User: I want to learn what makes a nanobody good against one particular surface, and the chemistry looks awkward. The site is mostly helical and puts acids, arginines and greasy side chains close together, so a binder has to answer charges of both signs and still bury some nonpolar surface. The target is a DUF4325 domain-containing protein from Neisseriales, possibly just one domain of it.
Target sequence: MVTISVASKVKEAYTYENGRTVFNAINNEFEKGNDVELSFDGFTVIPSSFANGCFVVLLEKYGFDRIKQNLKIIHSTKQINQMIKSRLEFENVRINQM
Starting nanobody: QVQLVESGGGLVQAGGSLRLSCAASGFTYRNAVFWWYRQAPGKEREWVAAIDINDGDTWYADSVKGRFTISRDNAKNTVYLQMNSLKPEDTAVYYCNVRAFDDDGGIDYYWGQGTQVTVSA

Reply: One caution first: every structure and every binding outcome we discuss is computed, and none has been measured. Residues are counted sequentially along each chain. In the starting model, the binder's CDR2 acids Asp52, Asp55 and Asp57 face the target's Arg20. In CDR3, Arg99 pairs with the target's Glu60, Phe101 and Ile107 cover the patch around its Asn52 and Val56, and Tyr109 reaches its Glu91 and Arg94. That is our first working design.

User: Start with CDR3. Gly106 sits beside Ile107 and only grazes the target's Asn52. Is binding impaired by G106Q?

Reply: Yes, the prediction is far worse binding, so Gly106 stays. The glycine makes little contact itself, but with glutamine there the model no longer finds a reliable placement for the binder. A likely reason is size: glutamine adds a long side chain where there was none.

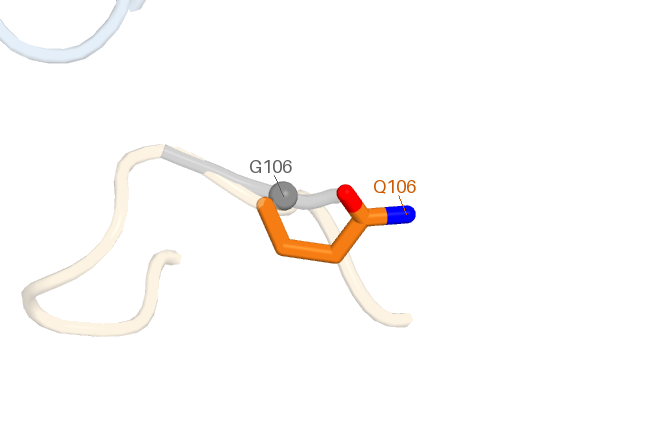
Close-up of G106Q, with the old side chain in gray and the new one in orange; no target residue, which would be blue, is close enough to be drawn. Each close-up shows one of several predicted models, with close polar atoms joined by dashes; the text follows the consensus of the predictions, so the two can differ.

User: Next door, Ile107 packs against the target's Asn52, Val56 and Glu91. Is binding to the target preserved in the I107K variant?

Reply: Yes, it is predicted to be about the same, so the working design keeps its isoleucine. Lysine gives up the contacts with Asn52 and Val56 but stays against Glu91 and forms a salt bridge with it. The new charge pair may roughly pay for the lost nonpolar packing.

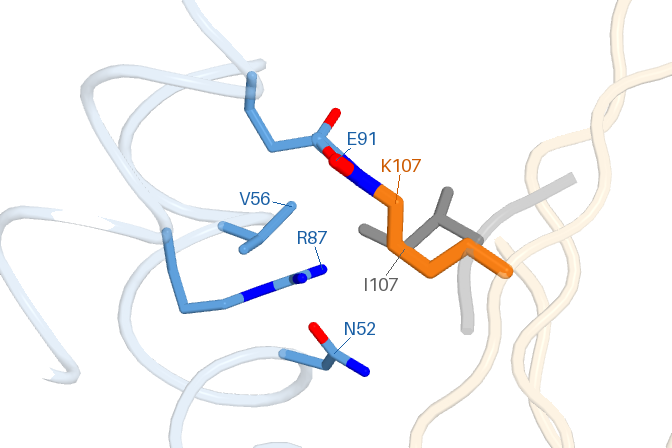
Close-up of I107K beside the target's Asn52, Val56, Arg87 and Glu91.

User: Asp104, also in CDR3, lies at the edge, near the target's Ser48 and Ser49. Is binding better after D104E, or not?

Reply: Not better; the prediction is essentially unchanged, and Asp104 stays. Glutamate touches the two serines as lightly as aspartate did. Elsewhere, the binder's Asn54 loses its packing on the target's Tyr16, with no clear cost. The mutation keeps the charge and adds only a little length, which probably matters little at such a loose contact.

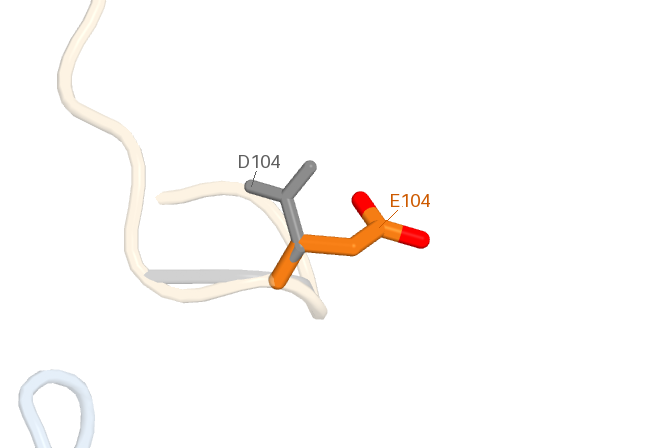
Close-up of D104E, where no target residue is close enough to be drawn.

User: Now CDR2. Asp55 is one of three acids that form salt bridges with the target's Arg20. I need a binder at least as good as the working design. Does the D55N variant clear that bar?

Reply: Yes, and it is predicted to surpass it, so D55N is carried forward. Asn55 has only a slight contact with Arg20 in place of the salt bridge, while the binder's Asp57 gains a hydrogen bond to the target's Asn24. Asp52 and Asp57 still pair with Arg20, so a third negative charge may have been more than this spot needed.

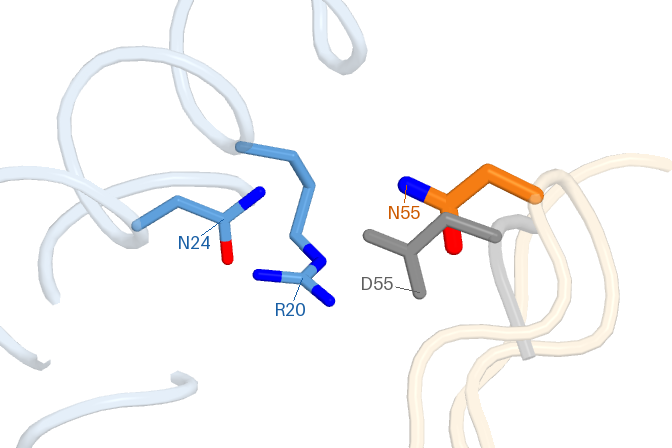
Close-up of D55N near the target's Arg20 and Asn24.

User: That puts Asp57 in focus: it now has both the salt bridge with Arg20 and the hydrogen bond to Asn24. Does D57Y make this binder a weaker binder of the target?

Reply: Yes, far weaker by prediction, and the mutation is dropped. Both of aspartate's contacts are gone from view, because the model cannot place the tyrosine variant with any confidence. Tyrosine carries no negative charge to offer Arg20, and that is the likeliest problem.

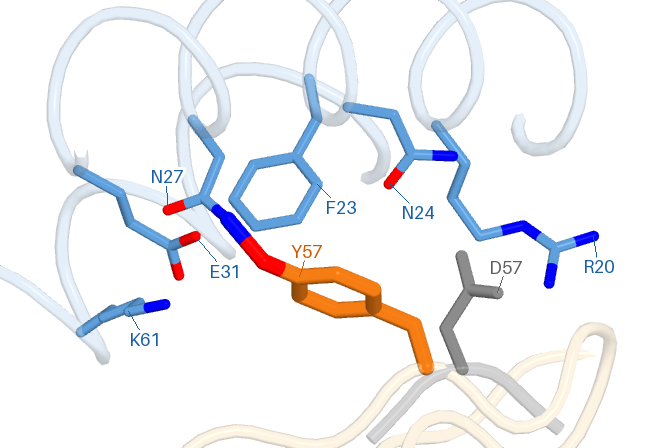
Close-up of D57Y with the target's Arg20, Phe23, Asn24, Asn27, Glu31 and Lys61.

User: Back in CDR3, Phe101 lies against the target's Tyr16, Asn52, Val56 and Val57. Would you keep the F101G variant or drop it?

Reply: Drop it; binding is predicted to suffer badly. Phenylalanine touches four target residues, and glycine has no side chain to replace any of that. The predicted complex loses its definition altogether, which suggests that this packing helps hold the loop in place.

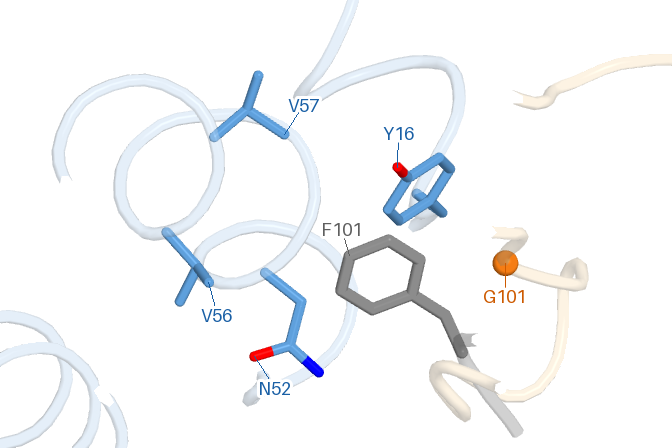
Close-up of F101G beside the target's Tyr16, Asn52, Val56 and Val57.

User: Let's return to Ile107. In the current working design its backbone also hydrogen-bonds to the target's Arg94. Is binding impaired by I107R?

Reply: Yes, severely, according to the prediction, so isoleucine remains. The variant has no dependable pose, so there are no new contacts to read. This is puzzling next to I107K, which brought the same positive charge and held level in the earlier working design. Arginine's greater bulk is one possible cause, but the contacts don't settle it.

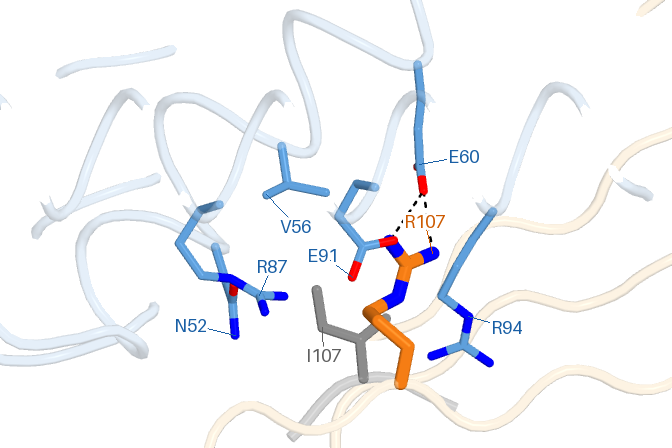
Close-up of I107R with the target's Asn52, Val56, Glu60, Arg87, Glu91 and Arg94.

User: What about an aromatic ring there? Is binding to the target preserved in the I107Y variant?

Reply: No, it is predicted to be far worse, and Ile107 stays. This time the model does show a pose. Tyr107 packs on the target's Arg87 and Glu91 and hydrogen-bonds to Glu91, but leaves Asn52 and Val56. Its neighbors shift as well: the binder's Tyr109 trades its hydrogen bond to Glu91 for one to the backbone of Arg94, Arg99 moves onto Val56, Gly105 gains a backbone hydrogen bond to Arg87, and Asp57 loses Asn24. The larger ring probably forces this rearrangement, and the new contacts don't appear to make up for it.

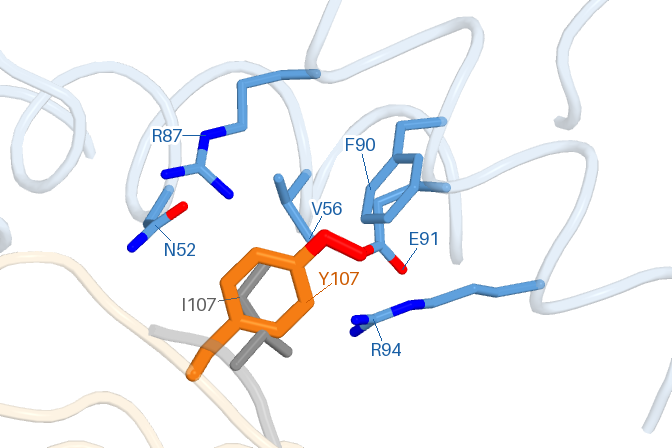
Close-up of I107Y with the target's Asn52, Val56, Arg87, Phe90, Glu91 and Arg94.

User: At Asp57, suppose the charge is kept and only the length changes. Is binding better after D57E, or not?

Reply: Not better; it is predicted to be far worse, so aspartate is retained. Glutamate could in principle still pair with Arg20, yet no trustworthy pose emerges. The acid is the same and the side chain is slightly longer, so the fit here seems to be tight. Negative charge alone does not appear to be enough.

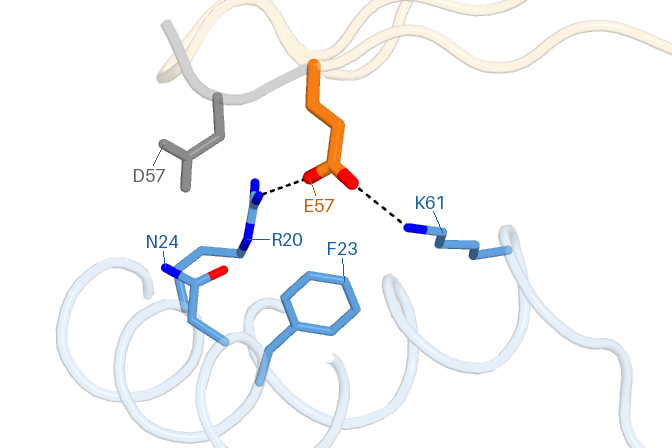
Close-up of D57E with the target's Arg20, Phe23, Asn24 and Lys61.

User: Arg99 in CDR3 forms a salt bridge with the target's Glu60. I need a binder at least as good as the working design. Does the R99Y variant clear that bar?

Reply: No, it falls far short in the prediction, and Arg99 stays for now. The salt bridge to Glu60 is lost, and the model offers no convincing arrangement in its place. A bulky aromatic ring may simply be a poor fit here, though without a reliable pose that remains a guess.

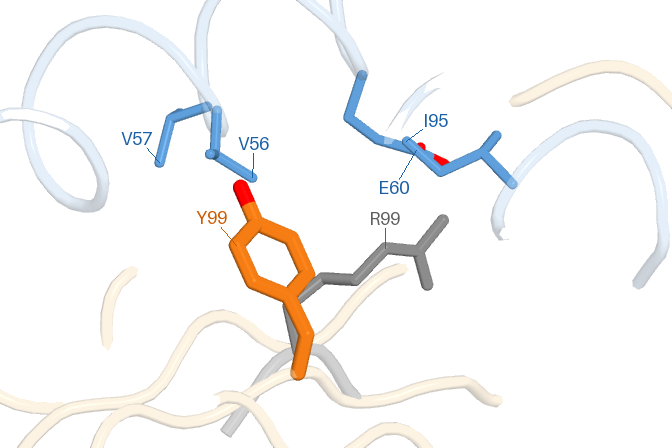
Close-up of R99Y, with the variant laid onto the earlier design's pose, near the target's Val56, Val57, Glu60 and Ile95.

User: Proline is nonpolar, like isoleucine. Does I107P make this binder a weaker binder of the target?

Reply: Yes, much weaker by prediction, so the mutation is rejected. Ile107 contributes its side chain packing and a backbone hydrogen bond to Arg94, and neither can be traced in the variant, whose pose is unreliable. Proline's ring restricts the backbone, which could well disturb the loop here.

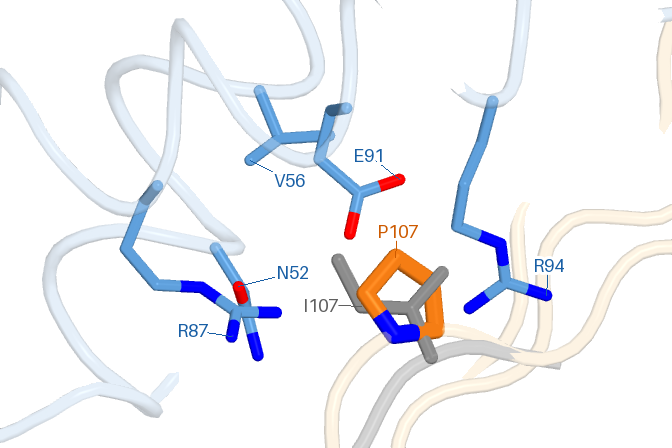
Close-up of I107P with the target's Asn52, Val56, Arg87, Glu91 and Arg94.

User: Glycine removed everything at position 101. Isoleucine would at least stay greasy. Would you keep the F101I variant or drop it?

Reply: Drop it; the predicted loss is again large. Phenylalanine's contacts with Tyr16, Asn52, Val56 and Val57 are not recovered in any pose the model trusts. Isoleucine is nonpolar but smaller and not aromatic, so this pocket probably wants the broad, flat ring and not just any greasy group.

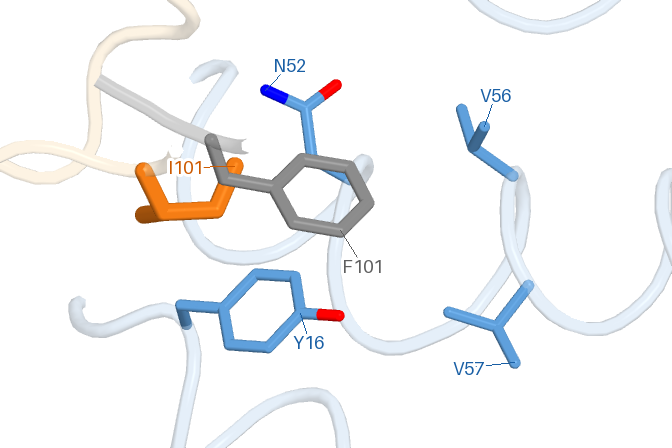
Close-up of F101I beside the target's Tyr16, Asn52, Val56 and Val57.

User: Back to Arg99 and its salt bridge with Glu60, this time with a small polar replacement. Is binding impaired by R99T?

Reply: Not at all; it is predicted to improve, and R99T joins the working design. Thr99 exchanges the salt bridge for a hydrogen bond to the same Glu60. A compact polar side chain seems able to satisfy that acid without a full charge, and it avoids the bulk of tyrosine.

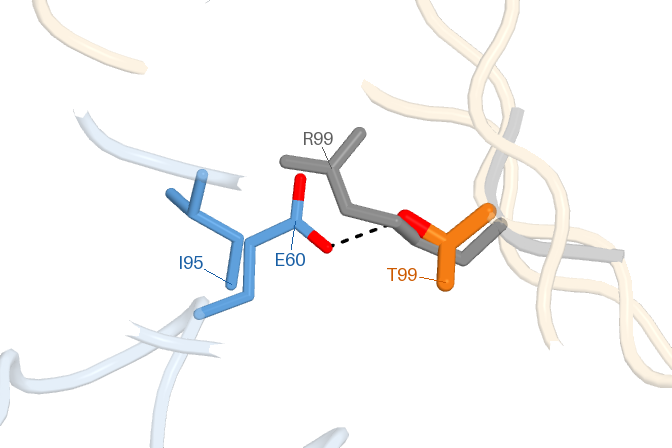
Close-up of R99T near the target's Glu60 and Ile95.

User: Arg30 in CDR1 has no steady contact with the target. Is binding to the target preserved in the R30S variant?

Reply: No, it is predicted to be far worse, so Arg30 stays. The contacts give no explanation: neither arginine nor serine touches the target steadily. Arg30 may matter indirectly, but nothing here shows how.

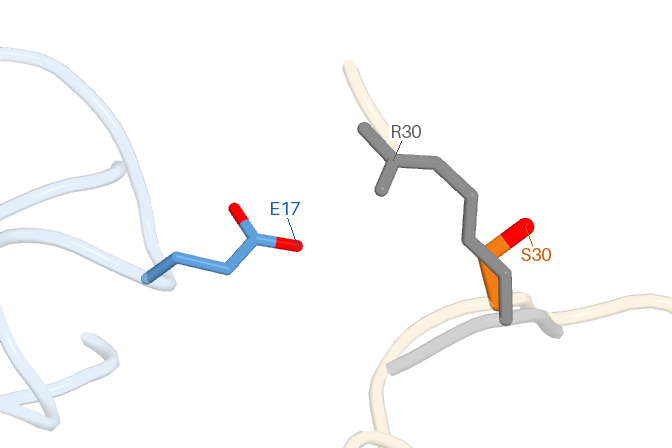
Close-up of R30S, with the target's Glu17 the only target residue drawn.

User: Tyr109, late in CDR3, hydrogen-bonds to the target's Glu91 and packs on Glu91, Arg94, Ile95 and Met98. Is binding better after Y109R, or not?

Reply: Better, and by a large margin in the prediction, so Y109R is carried forward. Arg109 forms salt bridges with both Glu60 and Glu91 while still packing on Ile95 and Met98. It does sit close to Arg94, a like charge, but pairing with two acids probably outweighs that.

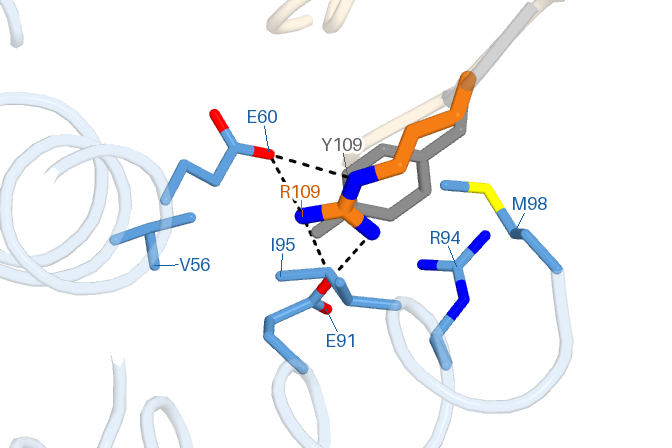
Close-up of Y109R with the target's Val56, Glu60, Glu91, Arg94, Ile95 and Met98.

User: A small polar residue served at position 99, so let me try one here. I need a binder at least as good as the working design. Does the R109S variant clear that bar?

Reply: No, it is predicted to fall far short, and Arg109 stays. Serine is too short and has no charge, so it can hardly replace two salt bridges and the packing on Ile95 and Met98. The modelled complex loses its reliable pose.

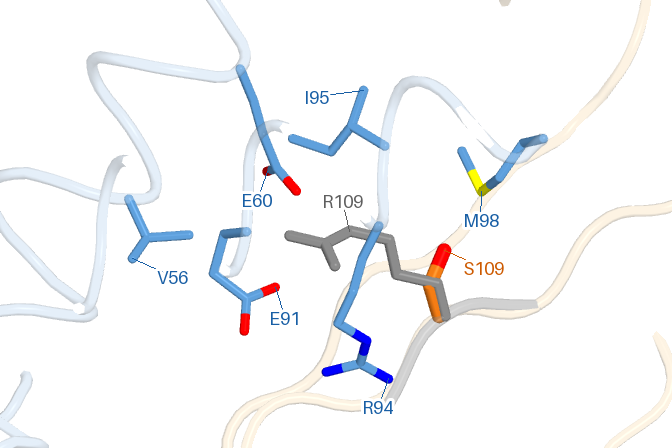
Close-up of R109S, with the variant laid onto the earlier design's pose, near the target's Val56, Glu60, Glu91, Arg94, Ile95 and Met98.

User: In CDR2, Asp52 hydrogen-bonds to the target's Tyr16, and it packs on and forms a salt bridge with Arg20. Does D52S make this binder a weaker binder of the target?

Reply: No, predicted binding is about unchanged, and the working design keeps Asp52. Ser52 retains only a hydrogen bond to Arg20, and the binder's Asp57 loses its hydrogen bond to Asn24. Asp57 still has its salt bridge with Arg20, which may be why the loss is tolerated.

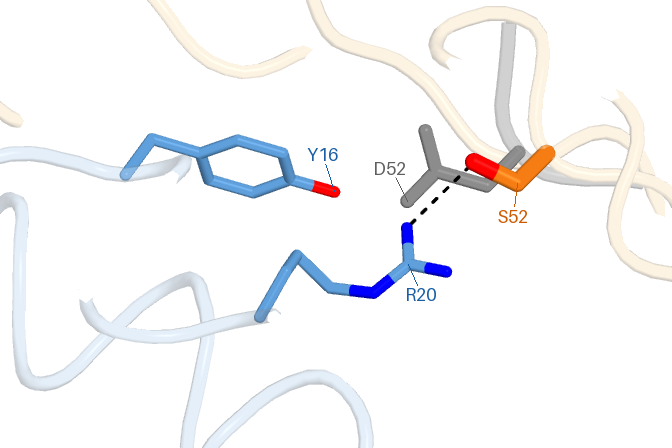
Close-up of D52S beside the target's Tyr16 and Arg20.

User: And if the charge at position 57 is reversed? Would you keep the D57R variant or drop it?

Reply: Drop it; binding is predicted to be far worse. Arg57 finds a hydrogen bond to the target's Asn28 but gives up the salt bridge with Arg20 and the hydrogen bond to Asn24. Nearby, Asp52 loses its hydrogen bond to Tyr16 and its packing on Arg20, and Asn54 comes off Tyr16. Placing a positive charge near Arg20 likely causes repulsion where there had been attraction.

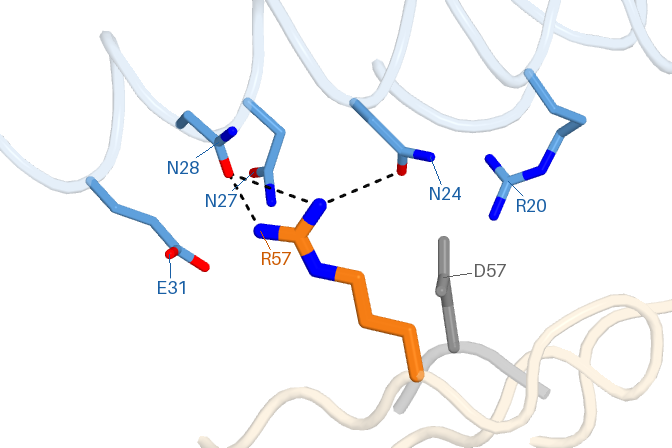
Close-up of D57R with the target's Arg20, Asn24, Asn27, Asn28 and Glu31.

User: So which design comes out best overall?

Reply: The working design as it now stands, which is the starting nanobody with D55N, R99T and Y109R. It is predicted to bind far better than the start, and its modelled interface is confident.
Best design: QVQLVESGGGLVQAGGSLRLSCAASGFTYRNAVFWWYRQAPGKEREWVAAIDINNGDTWYADSVKGRFTISRDNAKNTVYLQMNSLKPEDTAVYYCNVTAFDDDGGIDRYWGQGTQVTVSA

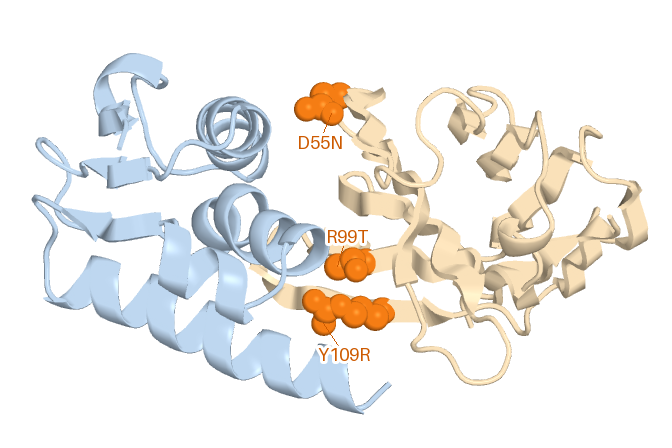
The whole final complex, with the target in pale blue, the binder in pale orange, and the side chains that differ from the start shown as orange spheres.

User: What does this target want from a binder, then?

Reply: The predictions favor matching each part of the site with its own kind of side chain. Opposite Arg20 and Asn24, position 57 should be aspartate: tyrosine, glutamate and arginine all fare far worse. The acids around it are less critical, since asparagine at 55 improves the prediction and serine at 52 leaves it level.

Against Tyr16, Asn52, Val56 and Val57, position 101 calls for phenylalanine, as neither glycine nor the smaller, greasy isoleucine will do. Position 107 suits isoleucine, which packs on Asn52, Val56 and Glu91. Lysine held level there, but only in the starting design, while arginine, tyrosine and proline are all predicted to be harmful.

Near the acids Glu60 and Glu91, position 109 favors a long, positively charged arginine that also covers Ile95 and Met98. Tyrosine is predicted to be much weaker there, and serine fails. Position 99 favors a small polar threonine over arginine, with bulky tyrosine worst.

The predictions also advise against a side chain as large as glutamine at Gly106, and against replacing Arg30 with serine, even though the contacts don't say why Arg30 matters. The broader lesson is that matching charge helps only where the size fits too, and that a residue with few contacts of its own can still be costly to change.